# Editing a minibinder against a DUF7673 family protein

The target was a DUF7673 family protein from Shimia thalassica.

Target sequence: MSKRTLMNNLNLEKISHRTTVQNSYDSLYEFAVRHDTPSSRVAGDVILATYNSETFKFDFHEIHSLSTVNIRAVLTILANHLKTREDAVEYLSEDQIDRLKVSRGFPAHTEFLQTGCTSEG

Starting binder: MSEAERRRRFDELVERIEEMADELERTGSKEVLDRIIDLLYELVEIAYKLGMKEVLKPNGRRYKSYSRIIQ

Modelled complex:
């Protein structure tokens, strides 16, 4: 196998990994916002823990409430977060993250823009 | 344990968790999931010792006080 072919394979693996992480965030986010169950709340908590671990925490044992497919998605985003230090903002929009934060009683990033900074009236 | 050994262990744990996630999907085994959770605690602990981002505090305790403190 040539050196160029090996380098191309490593690049393809990197792109495939990022796509896998993206799909995992998308799937967990959809589950979190389309349902109002204890398990859908766990999915949102995991996303928020990768967004700001000082503020948002969850107990690993809570993932027992998830389907095996959603557990795999959780493991994917947690491992990526620990390895790469990428936050949820690399994969989800601020509006998506704000929706999860507000549902838990935390101020949204855009809430500062909507209530304090942009509403001068 | 040296930093190099911790980095090696970190990578090994990630691979192990991925393998066990495949096993979990095949079997639906609660025991496999419990083992994965144990590995997650170890992974977070090693990440913390490596000076990686402080995510998912590795103490295994309830997190209620952390959430209230930040509010």
């Amino acid at each position: 196998m040539s050196k160029r072919t090996l380098m191309n394979n490593l690049n393809l693996e990197k792109i495939s990994h990022r796509t896998t992480v993206q799909n995992s965030y998308d799937s967990l986010y959809e589950f979190a916002v389309r349902h109002d169950t204890p398990s859908s709340r766990v999915a949102g908590d995991v996303i928020l823990a990768t967004y700001n671990s000082e503020t948002f925490k969850f107990d690993f044992h809570e993932i027992h409430s998830l389907s095996t497919v959603n557990i795999r998605a959780v493991l994917t985003i947690l491992a990526n977060h620990l390895k790469t230090r990428e936050d949820a903002v690399e994969y989800l929009s601020e509006d998506q993250i704000d929706r999860l934060k507000v549902s838990r009683g935390f101020p949204a990033h855009t809430e500062f823009l909507q209530t304090g900074c942009t509403s001068e009236g | 344990m040296s930093e190099a050994e911790r980095r090696r262990r970190f990578d090994e744990l990630v691979e192990r968790i991925e393998e066990m996630a495949d096993e979990l999907e095949r079997t639906g085994s609660k025991e496999v999931l419990d083992r994965i959770i144990d590995l997650l605690y170890e992974l977070v602990e090693i990440a913390y010792k490596l000076g990686m981002k402080e995510v998912l505090k590795p103490n295994g305790r309830r997190y209620k006080s952390y959430s209230r403190i930040i509010q």

All structures and binding outcomes here were predicted by computer, and none was measured.

1. The first step changed the binder's Y to V at position 41. Y41 had hydrogen-bonded to target D59 and H61 and packed against F60 and H61. There was reason to expect weaker binding, so the starting design remained the template. V41 kept only target F60, probably because valine lacks the ring's reach and the hydroxyl.

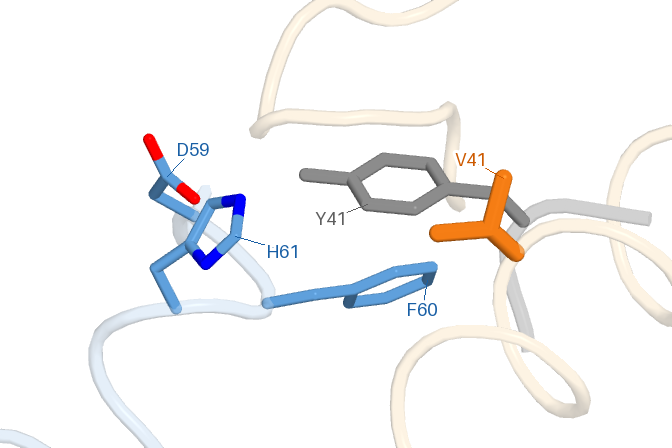
Y to V at position 41 near target D59, F60 and H61, with the old side chain gray, the new one orange and target residues blue. Dashes in these pictures mark polar contacts in a single prediction; a bond that most other predictions lack is treated as absent in the text.

2. The next edit was E to A at position 18, in helix 1, where glutamate had grazed target R72. With it in place, predicted binding matched the template's, and the edit was not kept. Alanine also grazed R72. Binder Y41 lost its hydrogen bond to target D59, suggesting that this bond alone mattered little.

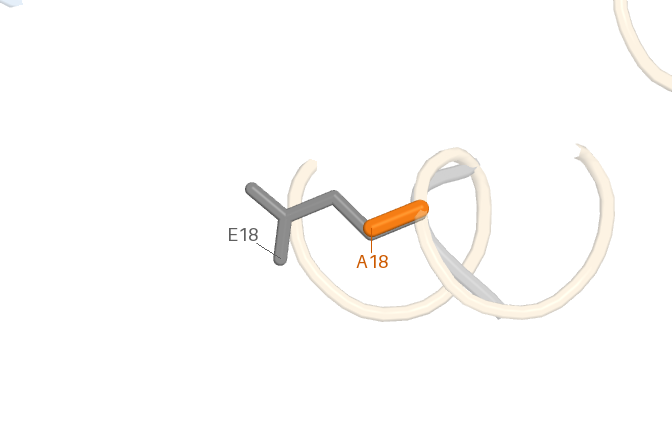
E to A at position 18, with no target residue close enough to draw.

3. This step combined L to M at position 40, V to L at 44 and Y to T at 63. L40 had contacted target F60 and L75, V44 had met F60, and Y63 had no steady partner. Modelled binding worsened, and the template stayed. M40 added target L78, while L44 traded F60 for L82. Leaving F60 may have hurt, though no edit was tested alone.

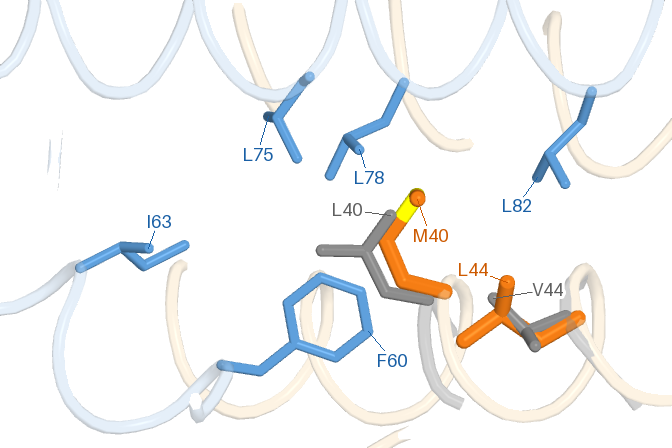
L to M at position 40 and V to L at 44, among target F60, L75, L78 and L82.

4. A to V at position 21 came with G to L at 51 and E to Y at 54. A21 had rested on target R72, G51 had brushed R85, and binder E54 had made a backbone hydrogen bond to S53 near the target's own E54. Predicted binding was judged far worse than the template's, and the variant was dropped. L51 packed on target R85 and Y54 on S53, H81 and R85, but the binder shifted, perhaps to fit the added bulk.

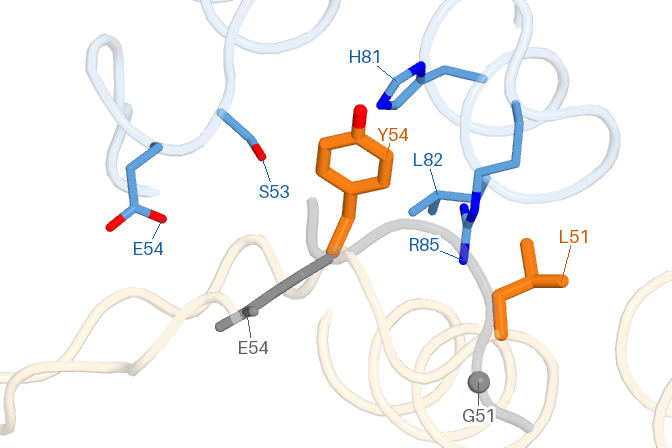
E to Y at position 54 and G to L at 51, near target S53, H81 and R85.

5. I to M at position 37 altered a helix 2 residue lying against target F60, H61 and I63. The variant was predicted to be far less able to bind and was discarded. M37 lost target H61, the pose moved, and binder D34 lost its hydrogen bond to target H64. Branched isoleucine probably seated the helix better than flexible methionine.

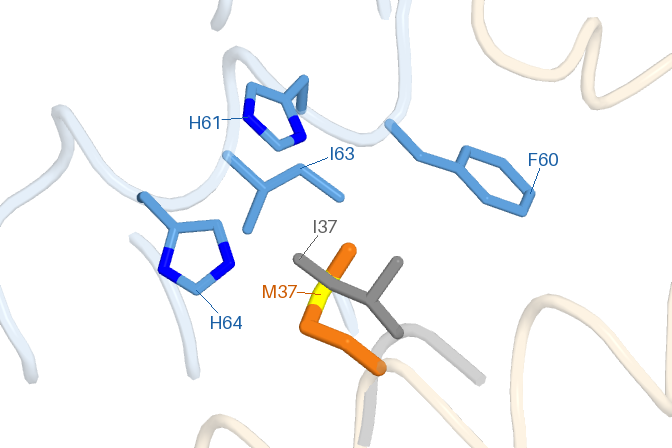
I to M at position 37, beside target F60, H61 and I63.

6. S to A at position 67 changed a helix 3 residue with no steady target contact. Binding was expected to be neither stronger nor weaker, so the template stood. Alanine likewise stayed off the interface.

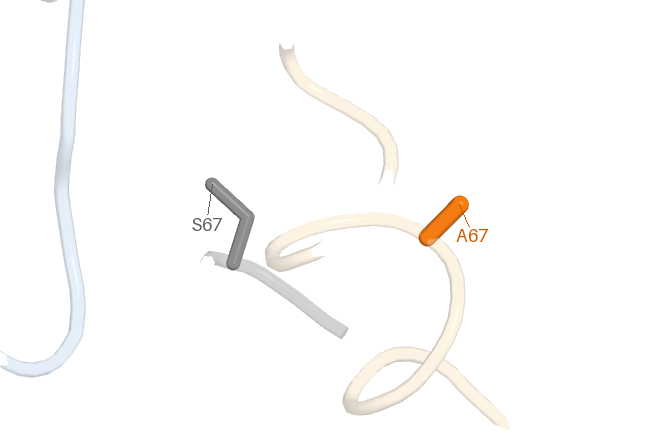
S to A at position 67, with the old binder overlaid on the new pose and no target residue nearby.

7. I to V at position 17 shortened a side chain that had packed against target L75. With this edit, predicted binding was stronger, and the variant became the template. V17 had no steady contact, but binder A21 now reached target L75, and E18 gained packing on A79 and a salt bridge to K83. The smaller residue may have let helix 1 settle more favorably, despite some lost packing elsewhere.

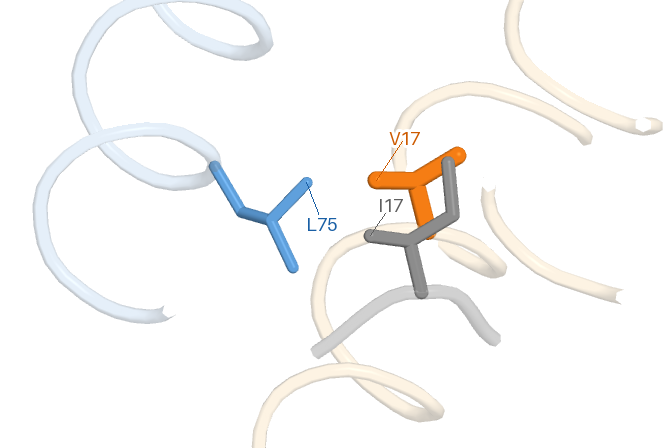
I to V at position 17, near target L75.

8. This step made R to K at position 7, L to N at 33 and L to K at 56. R7 had skimmed target K83, L33 had covered H64 and I71, and L56 had nestled among A49, F60, L78, H81 and L82. Modelled binding worsened greatly, and the edits were dropped. No reliable placement of the binder emerged. Putting polar groups into two largely hydrophobic sites was a plausible cause.

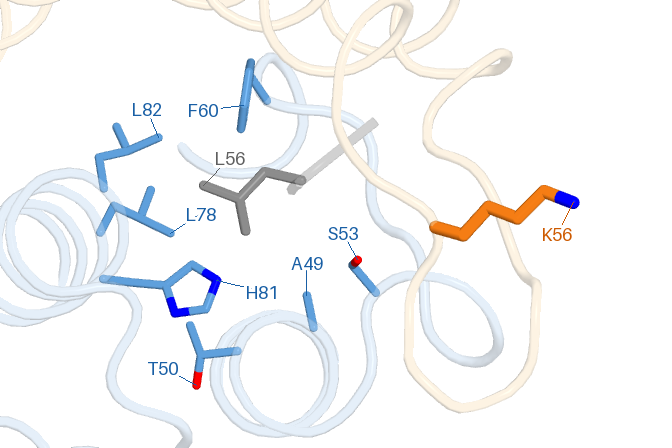
L to K at position 56, overlaid on the earlier pose among target A49, F60, L78, H81 and L82.

9. A to L at position 21 enlarged a residue touching target R72 and L75. Predicted binding was judged worse, and the template stayed. L21 retained only L75, and binder D22 lost its salt bridge to target R72. Leucine probably held helix 1 away from that arginine.

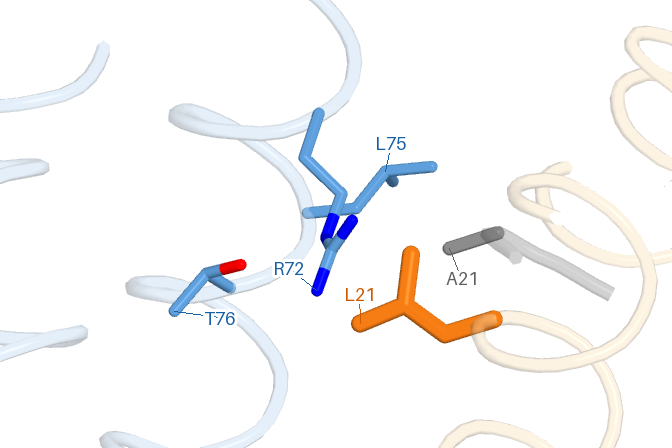
A to L at position 21, beside target R72, L75 and T76.

10. Three loop edits followed: M to I at position 52, V to R at 55 and L to I at 56. M52 had lain on target R85, V55 had brushed S53, H81 and L82, and L56 had filled the site around F60. The variant was predicted to bind less well and was set aside. R55 gained a salt bridge to target D87 and hydrogen bonds to S53, but I52 left R85 and I56 exchanged L82 for F58. The lost packing may have outweighed the gains.

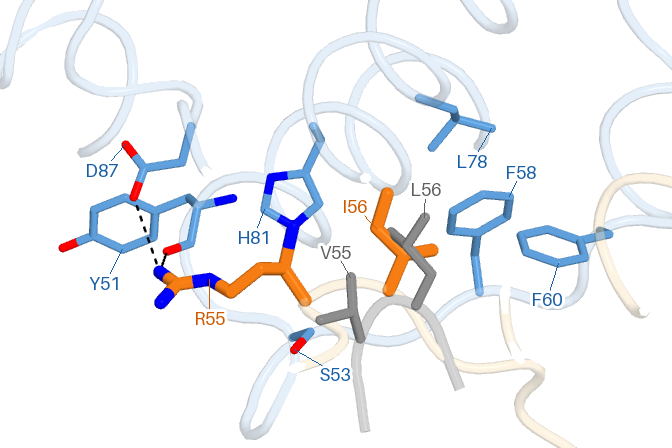
L to I at position 56 and V to R at 55, near target S53, F60, H81 and D87.

11. R to D at position 7 and F to N at 10 accompanied A to L at 21. The old residues had grazed target K83, packed on L82, and contacted R72 and L75, respectively. There was reason to expect much weaker binding, so the template stood. N10 scarcely reached target L82, the pose shifted, and binder I37 lost target F60 and H61. Removing the aromatic ring may have compounded the cost of L21.

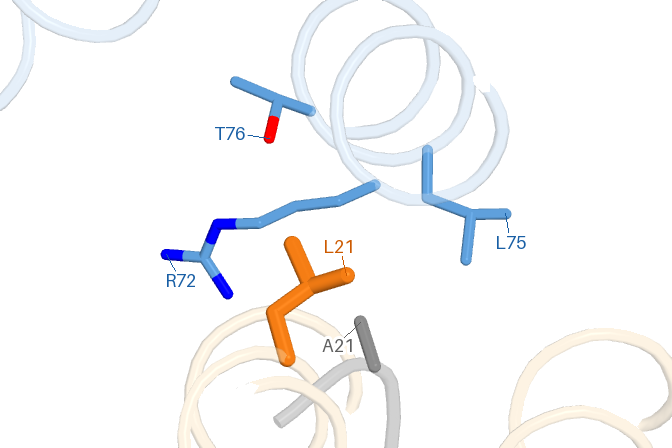
A to L at position 21 in this combination, near target R72, L75 and T76.

12. This step joined L to F at position 24, L to H at 40 and G to A at 60. L24 had touched target I71 and L40 target F60, while G60 had no steady partner. With these edits, predicted binding was about the same, and none was carried forward. F24 added target T68 and H40 added L78. Gains may have offset the cost of placing polar histidine against hydrophobic residues.

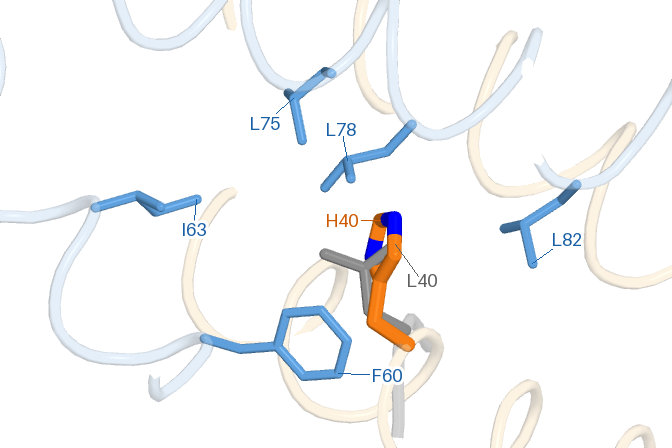
L to H at position 40, among target F60, L75 and L78.

13. A to L at position 21 was paired with Y to R at 41 and P to L at 58. A21 had contacted target R72 and L75, Y41 had engaged D59, F60 and H61, and P58 had brushed F58. Modelled binding worsened sharply, leaving the template unchanged. L58 packed on target F58 and F60, but R41 kept only F60 and the binder moved. Losses at positions 21 and 41, resembling those in steps 9 and 1, probably added up.

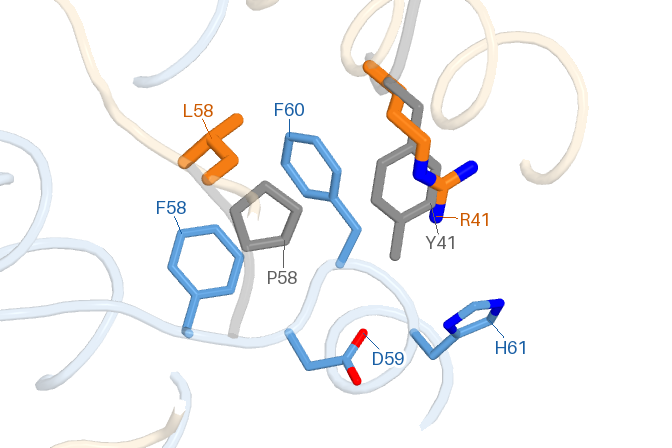
Y to R at position 41 and P to L at 58, near target F58, D59, F60 and H61.

14. E to K at position 54 reversed the charge of a loop residue that had made a backbone hydrogen bond to target S53. Predicted binding was judged better, and this became the template. K54 only grazed target S53, H81 and D87, but binder V55 and L56 gained backbone hydrogen bonds to S53 and H81, respectively. A positive charge may have suited the nearby target acids, E54 and D87, letting the loop settle.

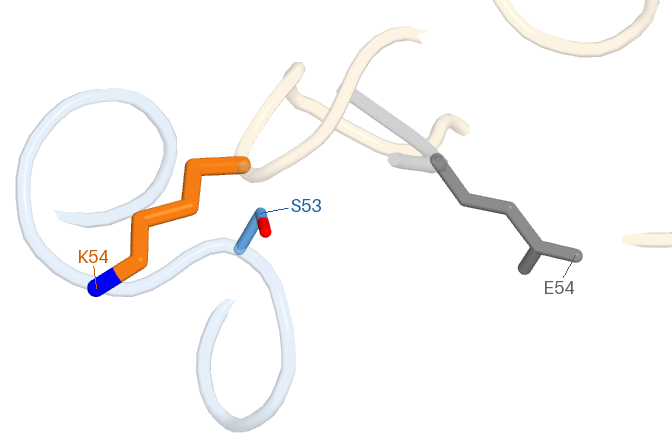
E to K at position 54 near target S53, with the old binder overlaid on the new pose.

15. L to F at position 40 replaced a residue resting on target F60. The variant was predicted to be much less able to bind and was discarded. F40 touched target F60, L75, L78 and L82, while binder E18 and V55 lost their packing on target A79 and R85. The ring, larger than histidine's, probably crowded the interface.

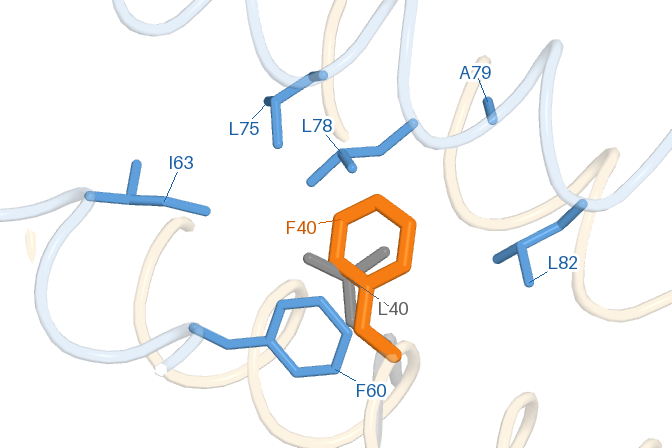
L to F at position 40, among target F60, L75, L78 and L82.

16. L to F at position 24 came with L to A at 43 and N to V at 59. L24 had skimmed target T68, I71 and L75, L43 had packed on L82, and N59 had met F58 through packing and a backbone hydrogen bond. There was reason to expect stronger binding, and all three edits entered the template. F24 packed on target T68 and I71, A43 barely reached L82, and V59 kept the F58 contacts while adding K57 and D59. Valine favors extended backbones and may have steadied that pairing, but no edit could be credited alone.

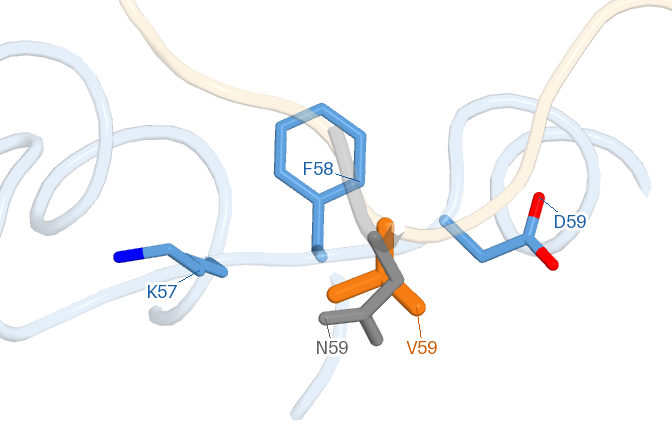
N to V at position 59, beside target K57, F58 and D59.

17. V to K at position 59 changed the residue now lying along target K57, F58 and D59. With it in place, predicted binding was about level with the template's, and valine stayed. K59 lost target D59 but kept the backbone bond to F58, suggesting that this site tolerated different side chains.

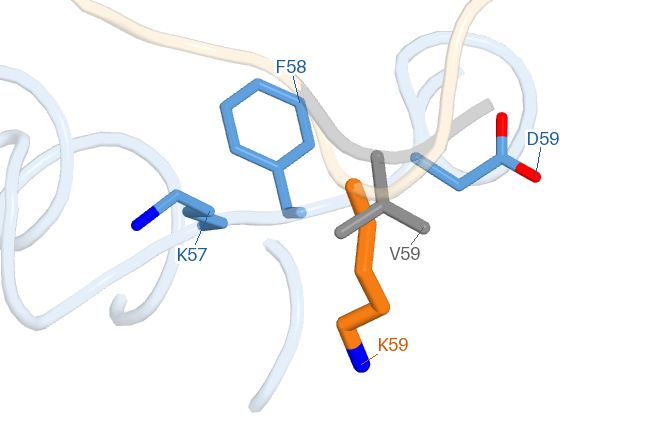
V to K at position 59, beside target K57, F58 and D59.

18. K to L at position 30 altered a helix 2 residue leaning on target H64. Modelled binding held, and the edit was not adopted. L30 only brushed H64, so that contact probably contributed little.

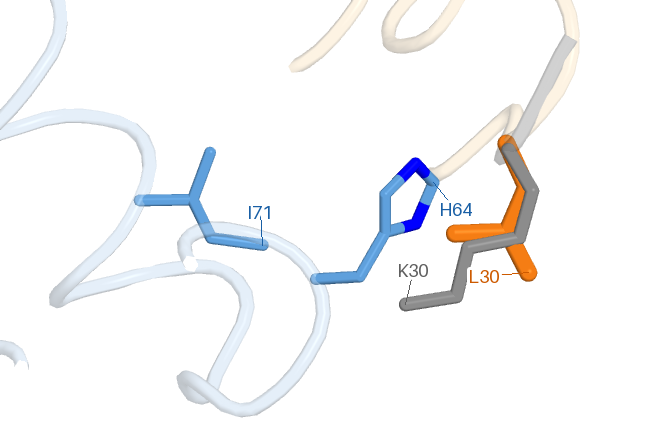
K to L at position 30, near target H64 and I71.

The best design was the template from step 16, predicted to bind far better than the start. It carried I to V at position 17, L to F at 24, L to A at 43, E to K at 54 and N to V at 59.

Final binder: MSEAERRRRFDELVERVEEMADEFERTGSKEVLDRIIDLLYEAVEIAYKLGMKKVLKPVGRRYKSYSRIIQ

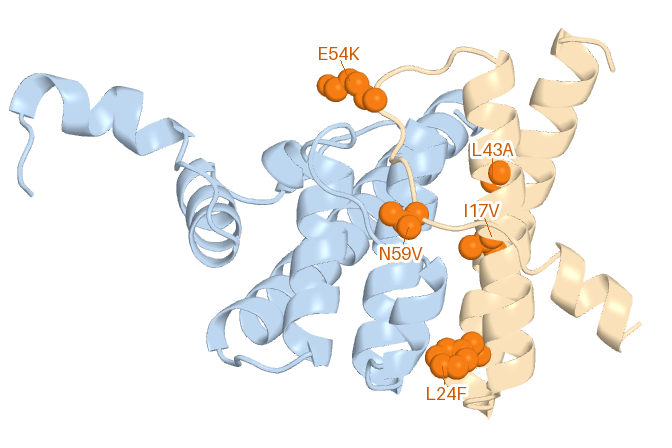
The final complex, with the target pale blue, the binder pale orange and the changed side chains as orange spheres.

The predictions favored well-fitted hydrophobic residues over the target's F60, I71, L75, L78 and L82. On the binder, that meant branched I37, an aromatic Y41 reaching target F60 and H61, and a moderately sized residue at 40. Binder F10, L33 and L56 also appeared best kept hydrophobic, though they were changed only in combinations.

Along helix 1, the models preferred compact V17 and A21, with acidic E18 facing target K83 and D22 and E25 facing R72. In the loop, they favored lysine over glutamate at 54, with backbone hydrogen bonds to target S53, F58 and H81. They argued against leucine at 21, methionine at 37, phenylalanine at 40 and replacing Y41. Added contacts did not reliably improve predicted binding, whereas a smaller side chain could when its neighbors gained.